The target was a cupin domain-containing protein from Pseudonocardia sp., and the sequence used may represent a single domain of it. The site spanned strands and loops, mixing hydrophobic side chains with charged and polar ones.

Target sequence: SGAASLHVARIAPGGTLGRHPTRQWQLFAVVEGAGWVAGPDDVRQPVEAGRAAVWKPGEEHSAGSDAGMLVVIAQSDLPPI

The binder was an antibody Fv, with its heavy chain (HC) and light chain (LC) each numbered sequentially.

Starting sequences: VH: QVQLVQSGGGLVKPGGSLRLSCAASGFNISDSYLSWIRQAPGKGLEWVSDIYVIIDKIEYADFVKGRLTISRDNVKNSMYLHMNSLRVEDTAVYYCARDNNRDDVWGQGTLVTVSA VL: EIVMTQSPGTLSLSPGETATLSCRASQMVLSSLLAWYQQRRGQAPRLLIYGASKRATDTPDRFRGSGSGTDFILTISRLEPEDFAVYYCQYASGKSVTFGQGTKLEIK

Structure prediction before any mutation:
Amino acid sequence: SGAASLHVARIAPGGTLGRHPTRQWQLFAVVEGAGWVAGPDDVRQPVEAGRAAVWKPGEEHSAGSDAGMLVVIAQSDLPPI
Amino acid sequence: QVQLVQSGGGLVKPGGSLRLSCAASGFNISDSYLSWIRQAPGKGLEWVSDIYVIIDKIEYADFVKGRLTISRDNVKNSMYLHMNSLRVEDTAVYYCARDNNRDDVWGQGTLVTVSA
Amino acid sequence: EIVMTQSPGTLSLSPGETATLSCRASQMVLSSLLAWYQQRRGQAPRLLIYGASKRATDTPDRFRGSGSGTDFILTISRLEPEDFAVYYCQYASGKSVTFGQGTKLEIK
């Protein structure tokens, strides 16, 4: 299927990533800091360094952090382990 | 309140260049999935390109072959379509759009005419 | 490459009737990535249905999407004058986006 991609992003203190869908399986792994993620129901779940969220193709998601966080984002046509 | 405002179209000769602009208001493009979609006169919708702005992940339709490139400017809250080596078959209305599932947003469209 | 084929090309009906529009994928696709768009004359398209069956904001409940795999249907009950427009299905993968060629719903 499709190739996997891996990216690093910083969410600034007080920053948010607005609601949007993914077209591929998406891993959202927190490397440093803490924040929240939300799926299609908009219910925020806390997340911190060493934790990750996984979203399926088509799922809307959002995220944010009061103190800021560093995340790794991976996308693939195949589910992450 | 949430809108995409387009500009930059026009008439060019084959082989020419244009830059289309798509300015966002009411939301931040830096956390968005944005697309260019075109429609030739009397024809259906055709996807051109999109960008997942958070990670600058860009995809292009096969017909683009490097002639059309997408870019963005987070400070100006704008996305661009850089058009080079234009051909007559590139004549179309070009739309920019935000993909949010529930609440999509489209620009009004910009006509690009390529003719000798 | 996935091809989305819509039928019929043109559908002529009267207000109050029910329209059934078909979209067929050339291979199995994920329902979660299948959408329907409406384009009224002179306007930009707008999203009606996403995830094959979920209504976008402000989509009236007379619009219903269904289907999975290769066969998808848009049903429009109790047609209103503003519903006479062109309808496109769309499949969006991680590498590409494909629209069907459209179905024109016109007033009889």

All structures and binding effects described here were computed, not measured.

Initially, CDR-H2 lay against target His7, Leu17, His20 and Ile73 and hydrogen-bonded to nearby glutamines. CDR-H3 met target Arg19, Pro21, Asp42 and Glu60, CDR-L1 covered target Pro57, and HC Asp50 formed a salt bridge with target Arg23. Each candidate was made from, and compared with, the best design so far, called the incumbent.

## Candidate 1

HC D99L left predicted binding essentially unchanged and was not kept. In CDR-H3, the aspartate had rested against target Pro21, whereas leucine only grazed target His20 and Pro21. Greater hydrophobicity brought no closer fit.

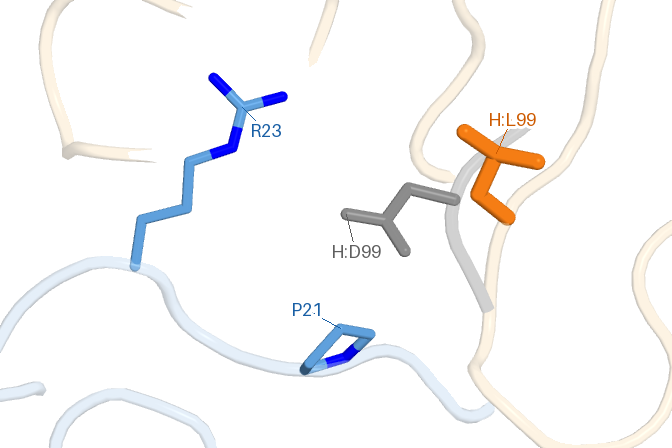
HC D99L beside target Pro21 and Arg23, with the old side chain gray, the new one orange and target residues blue. These views use one predicted model apiece and draw its polar contacts as dashes; the text goes by what most predictions agree on, which may be fewer bonds.

## Candidate 2

HC Y52D + HC N100G ranked worse. The CDR-H2 tyrosine had hydrogen-bonded to target His20 and Gln26 and lain against His20 and Gln75; the shorter aspartate scarcely reached Gln75. HC position 100 made only marginal contact before or after. Losing the tyrosine's contacts was a plausible cause, although the glycine may also have loosened CDR-H3.

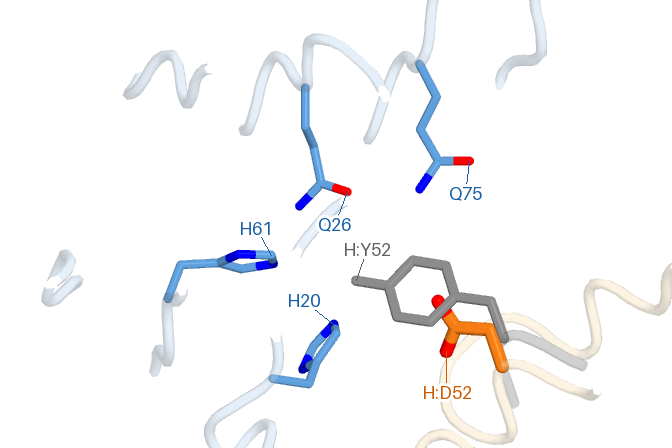
HC Y52D with target His20, Gln26, His61 and Gln75.

## Candidate 3

With HC I55R + HC D99W, predicted affinity fell sharply. HC Ile55 had packed against target His7 and Ile73, and HC Asp99 against target Pro21. The variant could not be placed reliably, so its contacts were unknown. Either charge on a largely nonpolar patch or excess bulk in CDR-H3 might have been responsible.

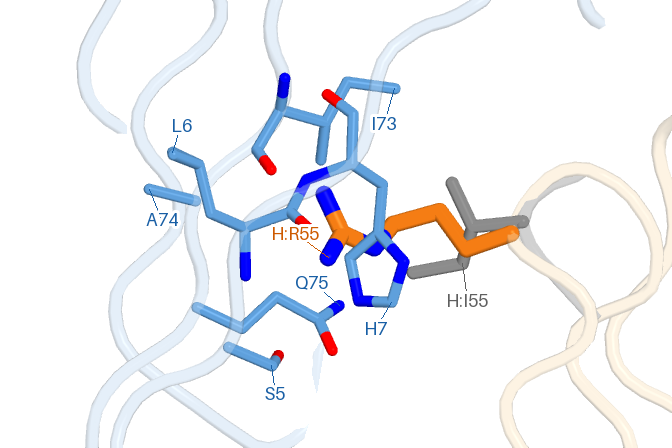
HC I55R laid onto the incumbent's pose, near target Ser5, His7, Ile73 and Gln75.

## Candidate 4

LC G94W ranked about level with the incumbent, which stayed. The CDR-L3 glycine had only brushed target Arg23 and Gln24, while tryptophan lay against target Gly2, Ala3 and Gln24. The added contact brought no evident benefit, perhaps because packing alone gains little on a potentially mobile chain end.

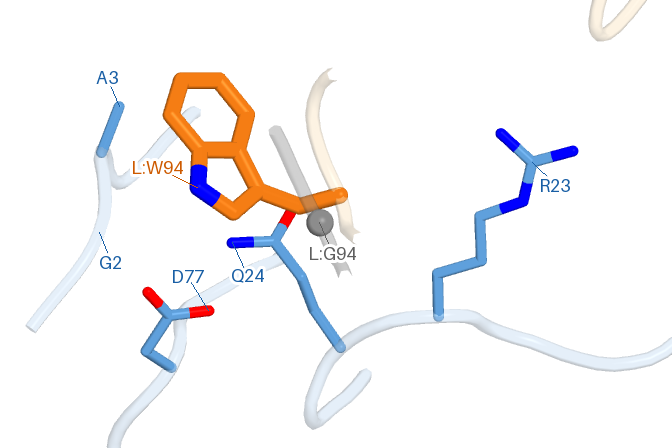
LC G94W near target Gly2, Ala3, Arg23 and Gln24.

## Candidate 5

LC K95Y improved predicted binding and became the incumbent. Lysine at this CDR-L3 position had simply leaned on target Gly2. Tyrosine hydrogen-bonded to the target's Ala3 backbone, Gln24 and Asp77, and also packed against Asp77. A rigid ring tipped with a hydroxyl seemed to suit these polar loops. Elsewhere, HC Arg102 gained a salt bridge with target Glu60.

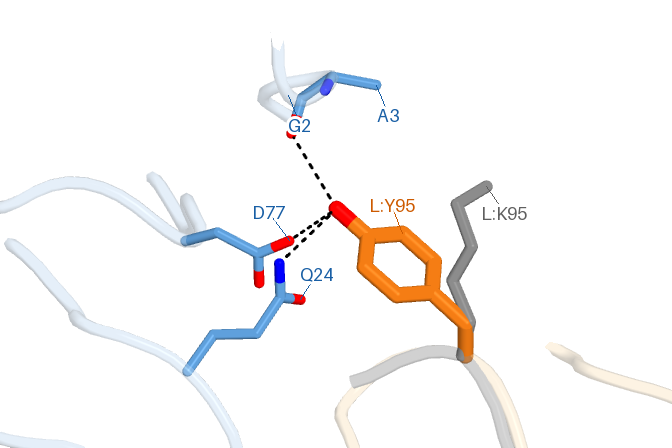
LC K95Y among target Gly2, Ala3, Gln24 and Asp77.

## Candidate 6

HC V53P made no appreciable difference to predicted affinity and was set aside. The CDR-H2 valine had made no consistent target contact, while proline settled against target Leu17 and His20. Changes nearby may have offset this: HC Tyr33 lost its packing against target Arg23, and HC Asp31 rearranged its hydrogen bonds.

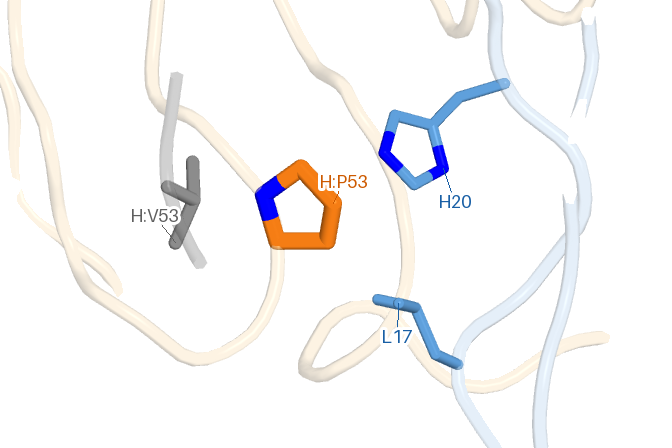
HC V53P beside target Leu17 and His20.

## Candidate 7

HC K57D was a poorer predicted binder. Lysine had extended from CDR-H2 to hydrogen-bond with target Gln24 and Gln75, but aspartate made only glancing contact with Gln75. HC Ile55 also lost its packing against target Ile73. The position probably benefited from a long hydrogen-bond donor.

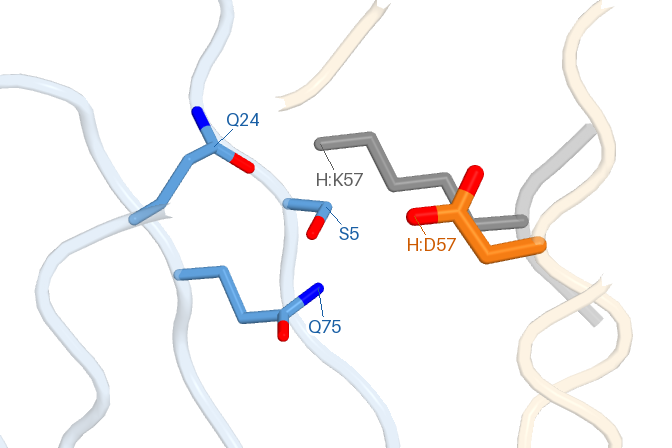
HC K57D with target Ser5, Gln24 and Gln75.

## Candidate 8

HC D103E + LC L33Y ranked far worse. HC Asp103 in CDR-H3 had formed a salt bridge with target Arg19, and LC Leu33 in CDR-L1 had fitted against target Arg23 and Pro57. No dependable model of the new complex emerged. Both mutations enlarged a side chain, so crowding was possible, but neither could be singled out.

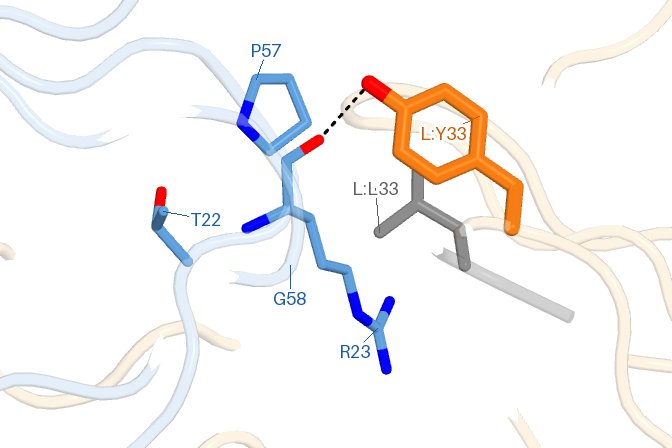
LC L33Y near target Thr22, Arg23, Pro57 and Gly58.

## Candidate 9

Predicted affinity rose with HC V53P + HC D99I, and both mutations were carried forward. Proline again supplied the contact with target Leu17 and His20 that valine lacked. HC Asp99, which in this incumbent formed a salt bridge with target Arg23, gave way to an isoleucine resting on the nonpolar ring of target Pro21. Since proline alone had been neutral on the same incumbent, the gain appeared to need isoleucine, either by itself or in concert with proline.

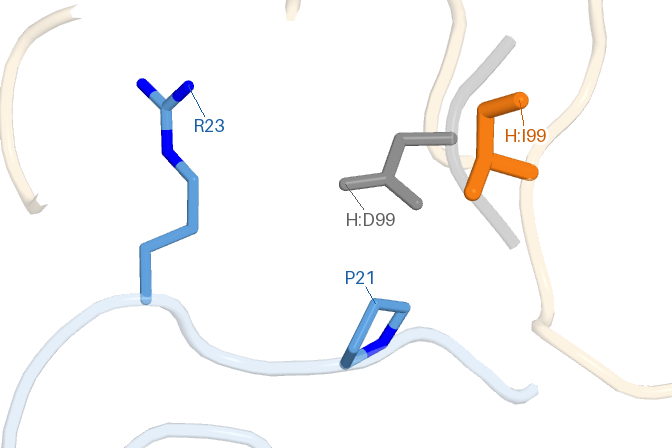
HC D99I beside target Pro21 and Arg23.

## Candidate 10

HC N100D reduced predicted binding. The CDR-H3 asparagine had lain against target Arg19 and hydrogen-bonded to it through its own backbone. Aspartate kept the packing but lost that bond, and formed no salt bridge despite the opposite charges. HC Ile99 and LC Tyr50 also lost their packing against target Pro21 and Glu60, respectively, suggesting a wider disturbance.

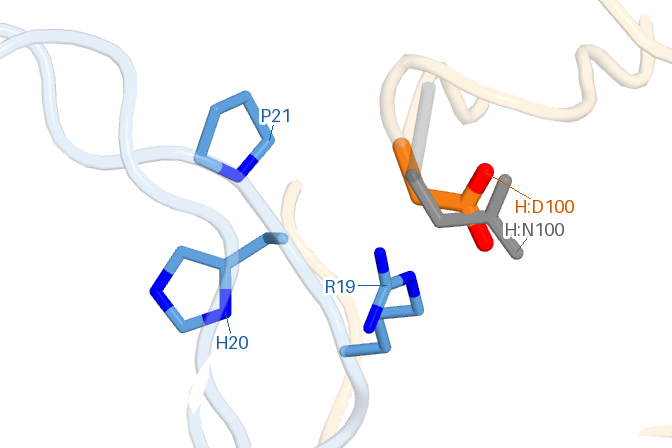
HC N100D with target Arg19, His20 and Pro21.

## Candidate 11

HC Y52N + LC Y50N was a much poorer predicted binder. HC Tyr52 had by now been hydrogen-bonding to target Arg23, and its replacement merely skimmed target Gln75. In the LC framework, Tyr50 had covered target Glu60, whereas asparagine found no lasting partner. HC Pro53 also slipped off target Leu17 and His20. Shortening either side chain could have contributed.

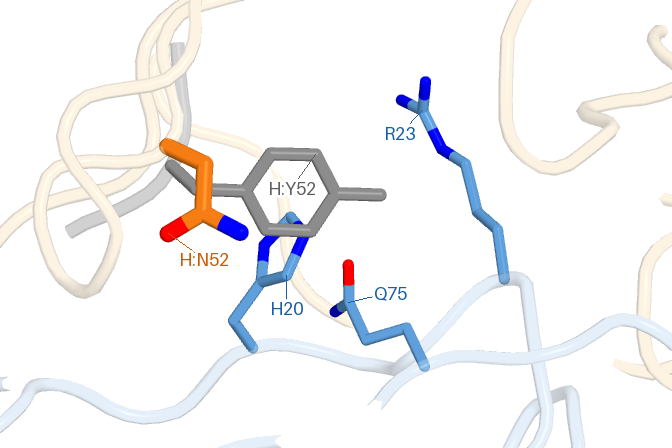
HC Y52N near target His20, Arg23 and Gln75.

## Candidate 12

Predicted affinity fell with HC P53N. Proline had sat against target Leu17 and His20, while asparagine made no stable target contact. Valine had also lacked contact at no apparent cost in an earlier background, so lost packing may not be the whole explanation. Asparagine's polarity or its effect on CDR-H2 shape may have mattered too.

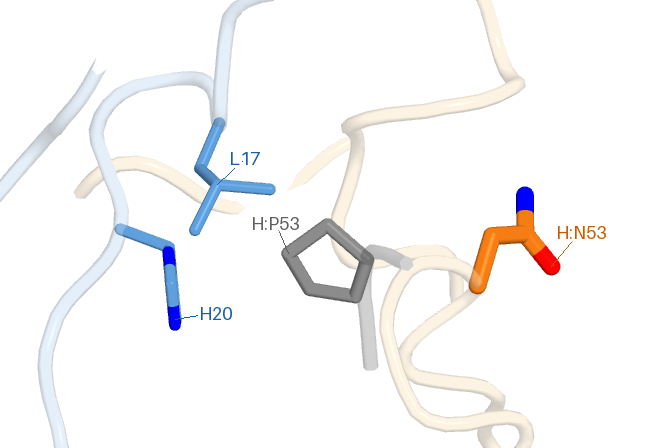
HC P53N beside target Leu17 and His20.

## Candidate 13

HC Y33M + HC Y52E ranked better and replaced the incumbent. In CDR-H1, methionine preserved the tyrosine's packing against target His20. At HC position 52, a hydrogen bond to target Arg23 was exchanged for one to target Gln75, while HC Ile54 and HC Ile55 gained packing against target Ala9 and Ile73, respectively. Glutamate's extra length may have allowed the bond that aspartate and asparagine had missed, but neither mutation was tested alone.

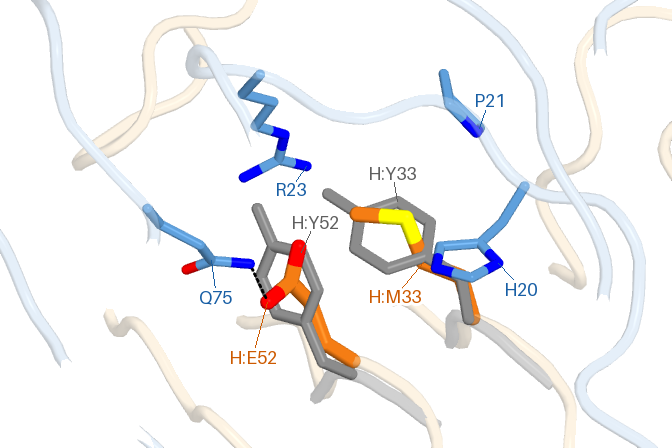
HC Y33M + HC Y52E with target His20, Pro21, Arg23 and Gln75.

## Candidate 14

HC P53N + HC I99H lowered predicted affinity. Asparagine again gave up the proline's contact with target Leu17 and His20. Histidine only skirted target Arg19, His20 and Pro21, where isoleucine had packed against Pro21. HC P53N had already been unfavorable alone, so the histidine's share remained uncertain.

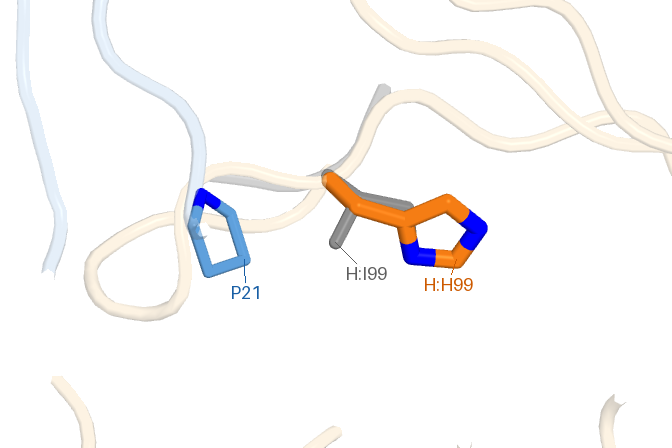
HC I99H beside target Pro21.

## Candidate 15

HC M33G + LC V97E ranked worse. Glycine removed the methionine's contact with target His20, and HC Ile99 lost its packing against target Pro21. In CDR-L3, glutamate formed a salt bridge with target Arg23, which valine had hardly reached. The new charge pair apparently failed to make up for the lost packing, though the mutations' effects were not separated.

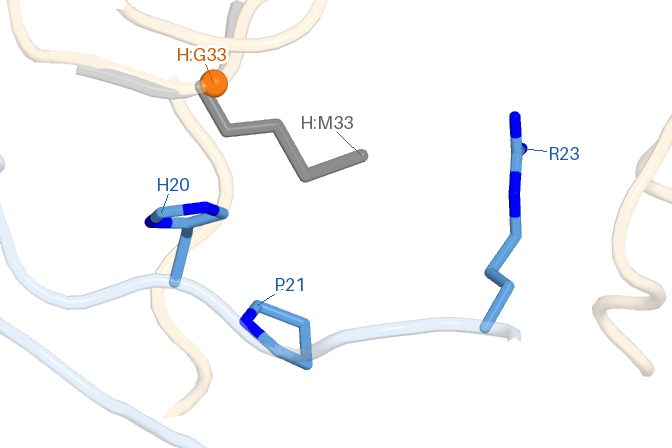
HC M33G near target His20, Pro21 and Arg23.

## The resulting design

Candidate 13 was the best overall. It carried HC Y33M + HC Y52E + HC V53P + HC D99I + LC K95Y, ranked far better than the starting design, and had a confidently predicted interface.

Final sequences: VH: QVQLVQSGGGLVKPGGSLRLSCAASGFNISDSMLSWIRQAPGKGLEWVSDIEPIIDKIEYADFVKGRLTISRDNVKNSMYLHMNSLRVEDTAVYYCARINNRDDVWGQGTLVTVSA VL: EIVMTQSPGTLSLSPGETATLSCRASQMVLSSLLAWYQQRRGQAPRLLIYGASKRATDTPDRFRGSGSGTDFILTISRLEPEDFAVYYCQYASGYSVTFGQGTKLEIK

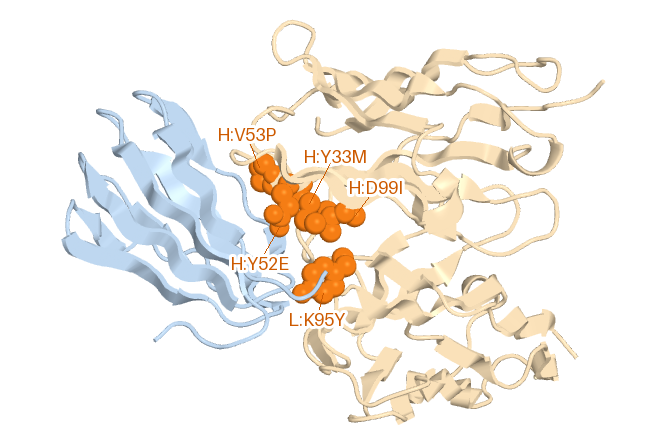
The whole final complex, with the target pale blue, the binder pale orange and side chains that differ from the start as orange spheres.

## What the predictions favored

Along the target's strands, the predictions favored nonpolar packing: HC Pro53 against target Leu17 and His20, HC Ile54 against Ala9, Ile11 and Leu17, HC Ile55 against His7 and Ile73, HC Met33 against His20, and HC Ile99 against Pro21. Around this patch, they favored polar side chains long enough to reach their partners: HC Glu52 to target Gln75, HC Lys57 to target Gln24 and Gln75, and LC Tyr95 to target Gln24, Asp77 and the N-terminal backbone. That tyrosine was the only mutation to improve predicted binding when tested alone.

The salt bridges from HC Asp50 to target Arg23 and HC Arg102 to target Asp42 were present at both start and finish, as was the contact of HC Asp31 with target Leu17 and Gly18, but these binder positions were never varied.

The predictions argued most directly against asparagine at HC 53 and aspartate at HC 57 or HC 100. On the weaker evidence of paired mutations, they also disfavored short polar residues at HC 52 or LC 50, glycine at HC 33, arginine at HC 55, and bulky rings at HC 99 or LC 33.